The starting design is an antibody Fv whose heavy chain (HC) and light chain (LC) sit across a face of β-strands on the target, a DUF1707 domain-containing protein from Actinocatenispora. All structures and outcomes here come from a predictive model and may not reflect real binding.

Target sequence, possibly one domain of the protein: MHETGSLVPSDDDAAMVQQRASDTDRSQFAEVVQAAVGDGRLDLAEADDRLARVYAARTIAELTRIVADLGVTPGPTASGRSVLELRTRSARVRQEGAWEVPPHVVAEASSGQVRLDFTDAVCPHREVRVDATCRSGSILVIVPRGWAVRVEQQETRSGRVRNKVTEPARPGTPLILLYASTTSGRVVARYPYGRKGRVAR

Starting design: VH: EVQLVESGGGLIQPGGSLRLSCAASGLTVSRNDMSWVRQAPGKGLEWVSVLITTGVTYYAGSVKGRFTISRDNSKNTLYLQMNSLRAEDTAVYYCARTLFIRGMNVWGQGTTVTVSS VL: DIQMTQSPSSLSASVGDRVTITCRASQSVSFFLNWYQQKPGKAPKLLIYAADRLQSGVPSRFSGSGSGTDFTLTISSLQPEDFATYYCQQEYYYDSITFGPGTKVDIK

Numbering runs sequentially along each chain, and residues without an HC or LC label belong to the target. HC Asp33 forms a salt bridge with Arg129, while CDR-H2 covers Pro103 and His104. In CDR-H3, HC Phe100 rests against Asp131, Gln153, Tyr179 and Ala180, and HC Arg102 pairs with Glu155. CDR-L1 meets Glu108, Thr133 and Arg135, CDR-L2 approaches Arg157, and the tyrosines of CDR-L3 reach from Glu85 and Arg87 to Asp131. Each design carries one mutation and is compared with the parent sequence, the best design up to that point.

## HC p.Asp33Leu

According to the structural model, HC p.Asp33Leu in CDR-H1 greatly decreases binding. The aspartate pairs with Arg129, whereas the leucine variant cannot be placed reliably on the target. A likely reason is that a hydrocarbon side chain leaves the arginine's charge without this partner.

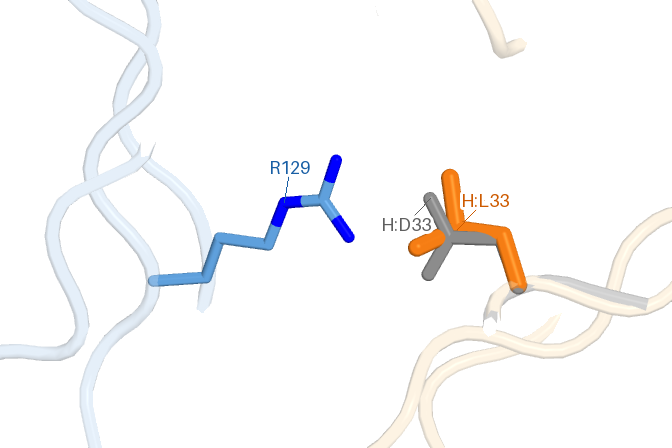
HC p.Asp33Leu beside Arg129, overlaid on the parent's pose, with the old side chain gray, the new one orange and the target blue. Here and below, any dashes link polar atoms that lie close in one sampled model; the text goes by what most predictions agree on, which may be fewer bonds.

## LC p.Arg53Leu

LC p.Arg53Leu in CDR-L2 is expected to lower affinity sharply. The original arginine lies against Arg157, bringing like charges together. Leucine removes that repulsion and still touches Arg157, so the contacts do not explain the loss.

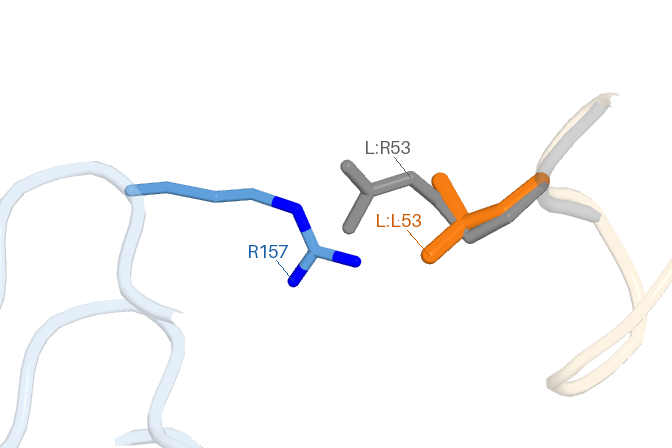
LC p.Arg53Leu with target Arg157.

## HC p.Phe100Met

With HC p.Phe100Met, predicted binding suffers severely. Phenylalanine spreads over Asp131, Gln153, Tyr179 and Ala180, and its backbone hydrogen-bonds to Gln153. Methionine yields no dependable binding mode. It is also hydrophobic, but its flexible chain may be a poor substitute for a flat, rigid ring.

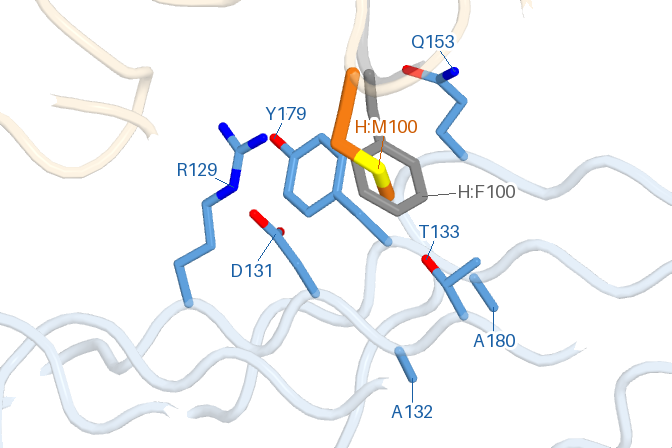
HC p.Phe100Met overlaid on the parent's pose, near target Asp131, Gln153, Tyr179 and Ala180.

## LC p.Arg53Asn

Relative to the parent sequence, LC p.Arg53Asn improves predicted binding. A neutral amide now hydrogen-bonds to Arg157, where two positive charges previously met. Since leucine also removes the charge and fares badly, the polar contact may be what helps in this background. The mutation is carried forward.

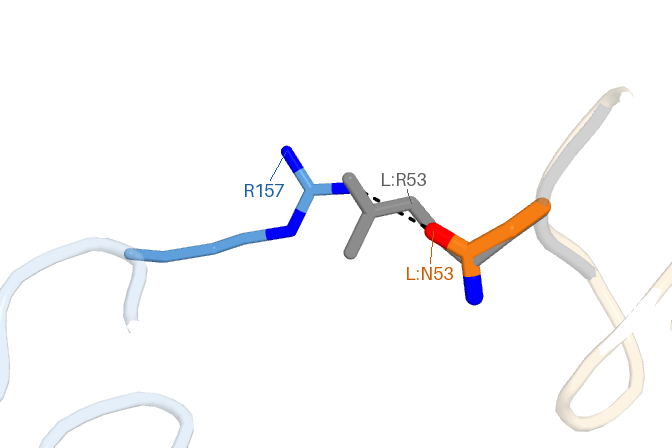
LC p.Arg53Asn with target Arg157.

## HC p.Phe100Leu

HC p.Phe100Leu is likely a major setback. In the current parent, the ring also reaches Ser181. Leucine keeps the backbone bond to Gln153 and contact with Asp131 and Tyr179, but no longer packs against Gln153, Ala180 or Ser181, and the antibody shifts. The smaller side chain apparently covers too little of this surface.

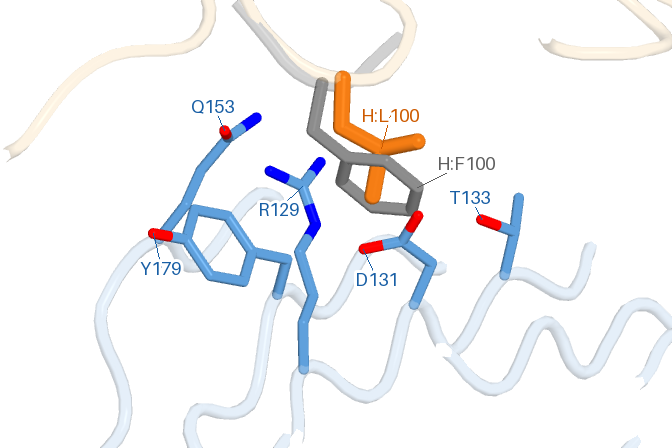
HC p.Phe100Leu with target Asp131, Gln153 and Tyr179.

## LC p.Phe32Ile

The LC p.Phe32Ile variant has a much lower predicted affinity than its parent. This CDR-L1 phenylalanine leans on Glu108 and Thr133, and with isoleucine the placement of the antibody becomes uncertain. A short, β-branched side chain may lack the reach or shape to meet these residues.

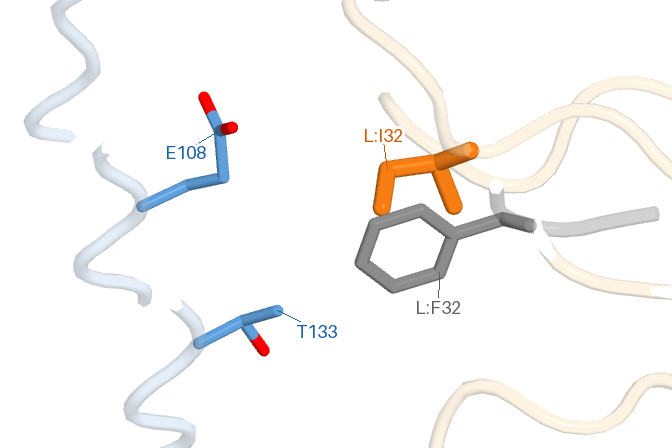
LC p.Phe32Ile with target Glu108 and Thr133.

## HC p.Thr54Ile

The model indicates that HC p.Thr54Ile in CDR-H2 increases binding. Threonine touches only Arg129, while isoleucine keeps that contact and extends to Pro103 and His104. Both residues are β-branched, so the gain plausibly comes from extra nonpolar surface against the proline and histidine rings. The mutation joins LC Asn53 in the parent sequence.

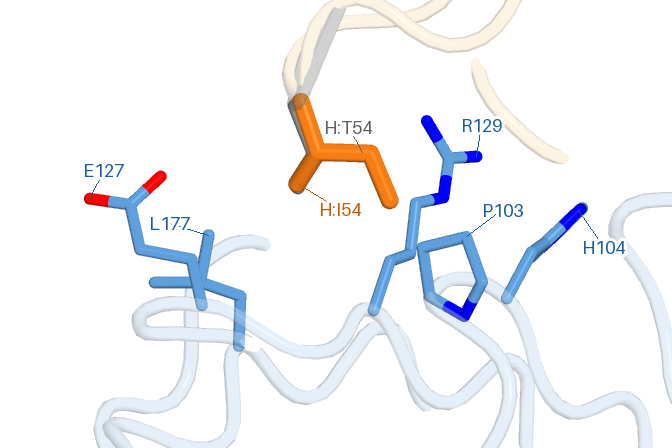
HC p.Thr54Ile with target Pro103, His104 and Arg129.

## HC p.Phe100Val

HC p.Phe100Val is expected to reduce affinity greatly. Like leucine, valine retains Asp131, Tyr179 and the backbone bond to Gln153 but gives up the rest of the ring's packing. The antibody moves, breaking the hydrogen bonds from LC Tyr92 to Glu108 and from LC Tyr94 to Arg129. Underfilling this site thus seems to disturb the other chain too.

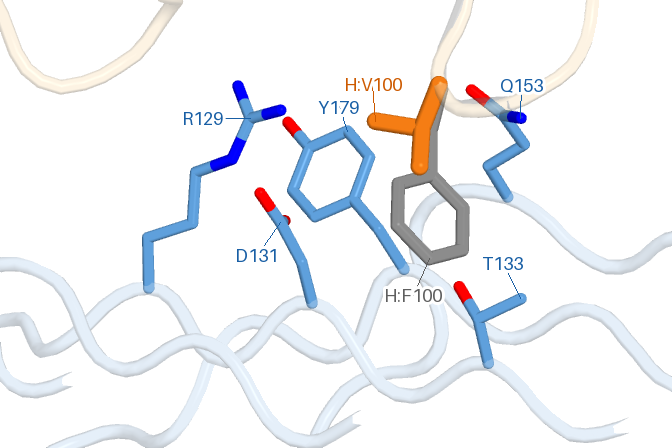
HC p.Phe100Val with target Asp131, Gln153 and Tyr179.

## HC p.Phe100Tyr

For HC p.Phe100Tyr, modelled binding suffers, though less than with the aliphatic replacements. Tyrosine keeps Asp131, Tyr179 and the backbone bond, and adds a hydrogen bond to Thr133, while HC Tyr58 gains contact with Val83. Packing against Gln153, Ala180 and Ser181 is lost, however. Accommodating the hydroxyl may draw the ring out of its preferred position.

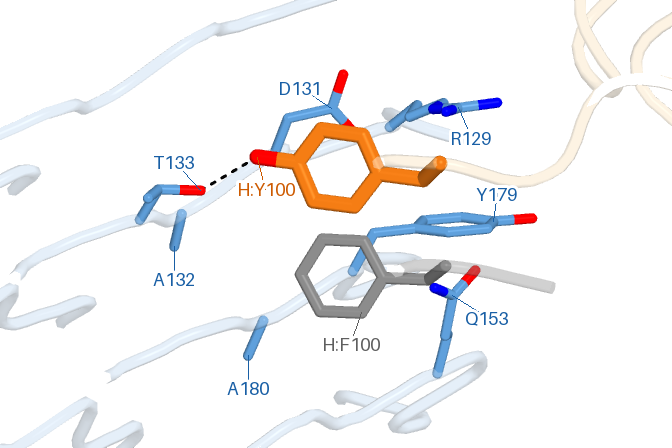
HC p.Phe100Tyr with target Asp131, Thr133, Gln153, Tyr179 and Ala180.

## LC p.Phe32Tyr

Compared with the parent sequence, predicted binding is essentially unchanged by LC p.Phe32Tyr. The ring stays against Glu108 but leaves Thr133, and the hydroxyl finds no hydrogen-bond partner on the target. Preserving the reach to Glu108 may be enough, and the parent keeps phenylalanine for this step.

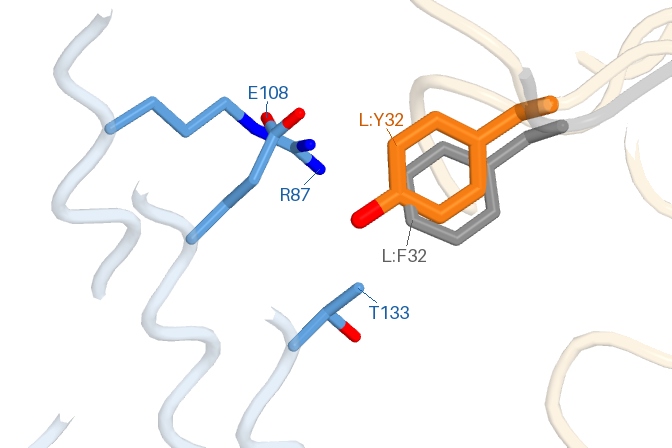
LC p.Phe32Tyr with target Arg87, Glu108 and Thr133.

## HC p.Asp33Ile

HC p.Asp33Ile is likely a severe setback. It removes the salt bridge to Arg129 and, like leucine, leaves no credible arrangement of the complex. The same result from differently shaped hydrophobic residues suggests that the missing carboxylate is the problem.

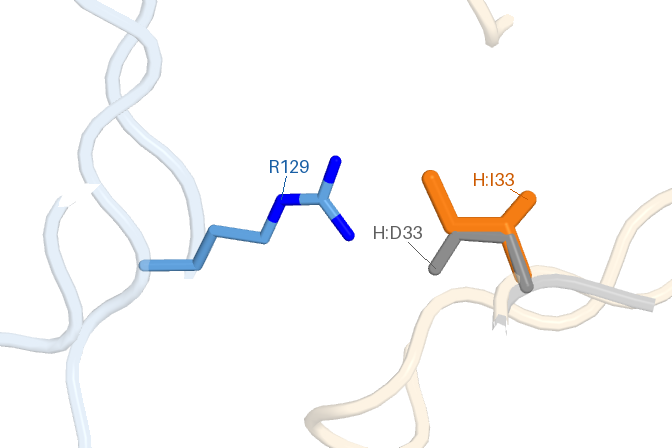
HC p.Asp33Ile overlaid on the parent's pose, beside target Arg129.

## LC p.Phe31Trp

The predicted affinity of LC p.Phe31Trp is similar to the parent's. Phenylalanine lies against Thr133 and Arg135, whereas the larger indole keeps Arg135 and trades Thr133 for Glu108, Ser110 and Cys134. As the antibody shifts, HC Tyr58 reaches Val83 and HC Phe100 exchanges Ser181 for Thr133. This CDR-L1 position appears to allow extra bulk without rewarding it, and the mutation is not retained.

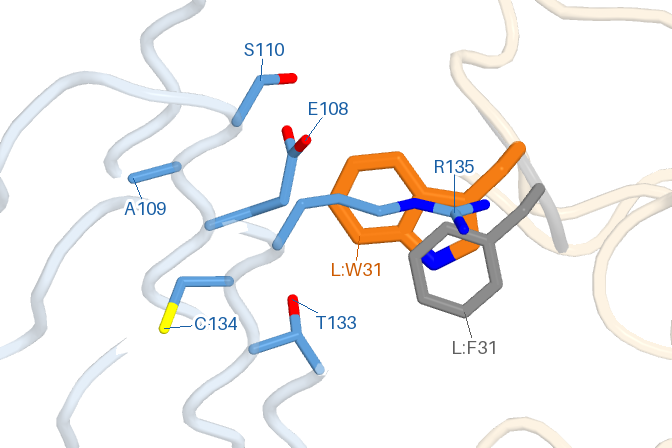
LC p.Phe31Trp with target Glu108, Ser110, Thr133, Cys134 and Arg135.

## LC p.Phe32Lys

In the structural model, LC p.Phe32Lys strengthens binding. Where the ring merely rests on Glu108, lysine forms a salt bridge, and it still packs against Thr133. Its long, charged side chain seems to suit this acidic spot well enough to offset the nearby positive charge of Arg87. The antibody shifts and LC Tyr92 loses its hydrogen bond to Glu108. The mutation is carried forward with LC Asn53 and HC Ile54.

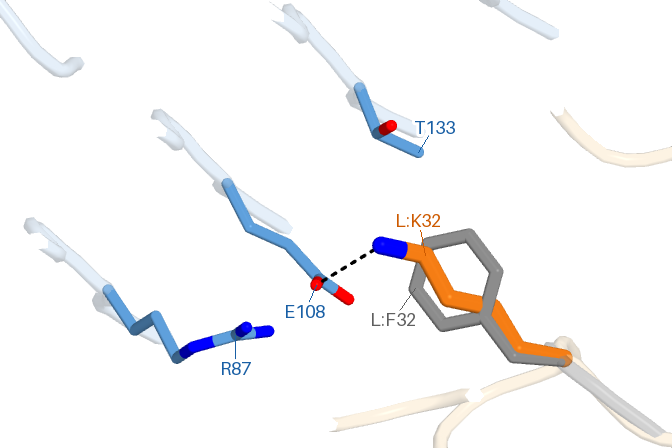
LC p.Phe32Lys with target Arg87, Glu108 and Thr133.

## LC p.Phe31Tyr

LC p.Phe31Tyr is expected to leave affinity about the same. Tyrosine stays on Arg135 and leaves Thr133, forming hydrogen bonds to Ser181 and the backbone of Cys134. In the shifted complex, HC Ile101 touches Glu155 and LC Lys32 hydrogen-bonds to Thr133. The new bonds may only replace those these groups would make with water, and the parent stands.

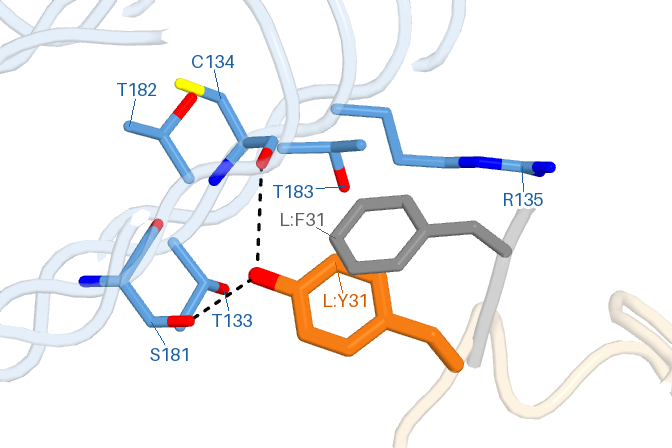
LC p.Phe31Tyr with target Thr133, Cys134, Arg135 and Ser181.

## HC p.Tyr58Asn

With HC p.Tyr58Asn in CDR-H2, computed binding suffers. Tyrosine packs against Val83 and His104 and hydrogen-bonds to the histidine, while asparagine only grazes Arg20, Asp23 and Arg26 in a shifted complex. LC Asn53 regains its bond to Arg157, but HC Lys64 approaches the like charge of Arg26, and HC Phe100 loses packing with Gln153, Ala180 and Ser181. The tyrosine probably helps hold the heavy chain in place.

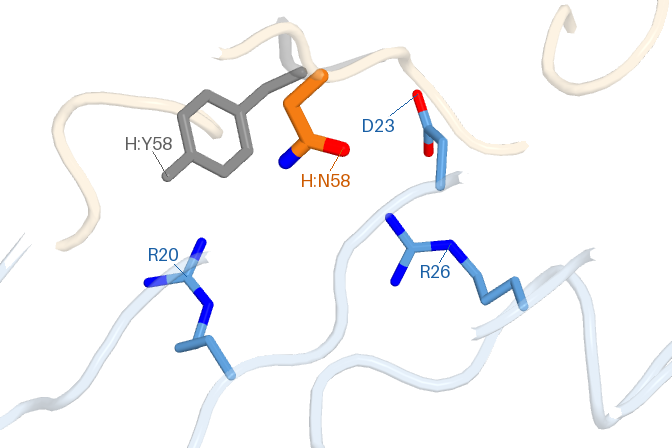
HC p.Tyr58Asn with target Arg20, Asp23 and Arg26.

## LC p.Tyr92Asn

Relative to the parent sequence, LC p.Tyr92Asn in CDR-L3 leaves predicted binding largely unchanged. The backbone bond to Arg87 survives, and a side-chain hydrogen bond to that arginine replaces ring packing on Arg87 and Glu108. The antibody shifts, and LC Lys32 swaps its Glu108 salt bridge for a hydrogen bond to Thr133. HC Phe100 also reaches Thr133, and HC Ile101 meets Glu155. Gains and losses seem to balance, and tyrosine is kept.

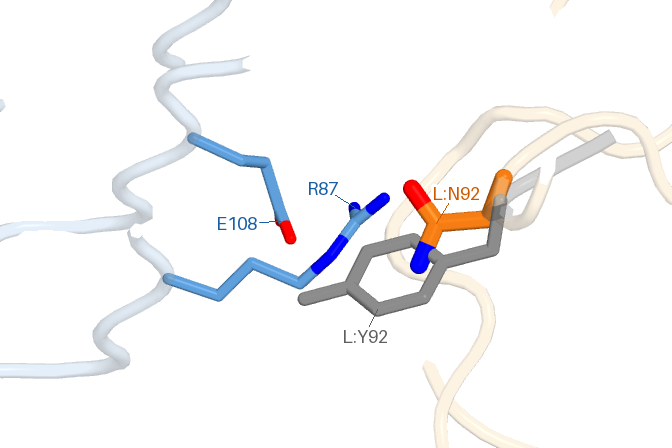
LC p.Tyr92Asn with target Arg87 and Glu108.

## LC p.Asn53Leu

LC p.Asn53Leu is likely to make little difference. In this parent, asparagine has only marginal contact with Arg157, and leucine packs against it. The same leucine is predicted to be very harmful in the starting design, so its effect appears to depend on the other mutations, in a way the contacts do not resolve. Asparagine remains.

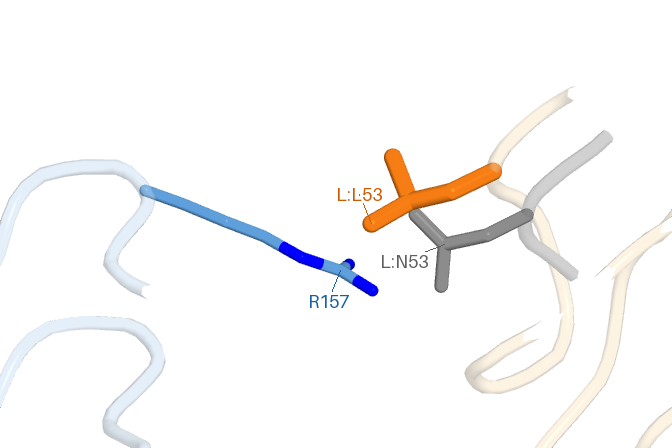
LC p.Asn53Leu with target Arg157.

## The final design and the target's preferences

The best design combines HC p.Thr54Ile, LC p.Phe32Lys and LC p.Arg53Asn. It is predicted to bind far better than the starting design, with a confidently modelled interface.

Final design: VH: EVQLVESGGGLIQPGGSLRLSCAASGLTVSRNDMSWVRQAPGKGLEWVSVLITIGVTYYAGSVKGRFTISRDNSKNTLYLQMNSLRAEDTAVYYCARTLFIRGMNVWGQGTTVTVSS VL: DIQMTQSPSSLSASVGDRVTITCRASQSVSFKLNWYQQKPGKAPKLLIYAADNLQSGVPSRFSGSGSGTDFTLTISSLQPEDFATYYCQQEYYYDSITFGPGTKVDIK

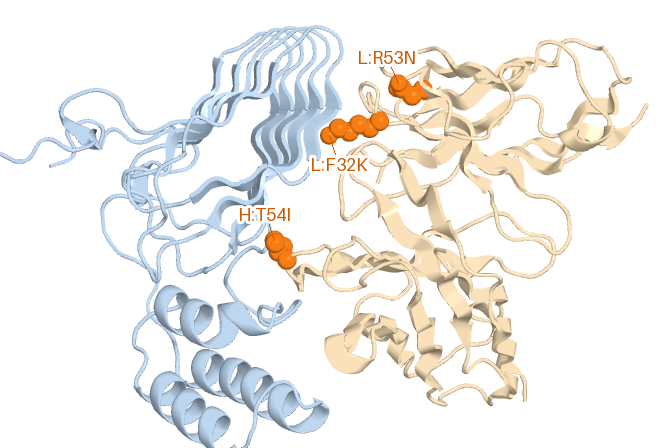
The final complex, with the target pale blue, the antibody pale orange and the side chains that differ from the start as orange spheres.

The predictions favor an interface anchored by HC Asp33, paired with Arg129, and HC Phe100, laid over the strands from Asp131 to Ser181. Around Pro103 and His104 they favor nonpolar bulk at HC position 54 and the ring and hydroxyl of HC Tyr58. Opposite Glu108, the long, positive side chain of LC Lys32 does best. Near Arg157 they prefer neutral asparagine to arginine at LC position 53, although in the final complex it is the neighboring LC Asp52 that forms a salt bridge there. HC Arg102 with Glu155, and LC Tyr94 with Arg129 and Asp131, also persist, but their importance is untested.

LC position 31 accepts each aromatic residue tried, and LC position 92 accepts tyrosine or asparagine, both preserving the backbone bond to Arg87. The predictions argue against hydrophobic replacements for HC Asp33, aliphatic residues or an added hydroxyl at HC position 100, shortening HC Tyr58 to asparagine, and a short, branched side chain at LC position 32.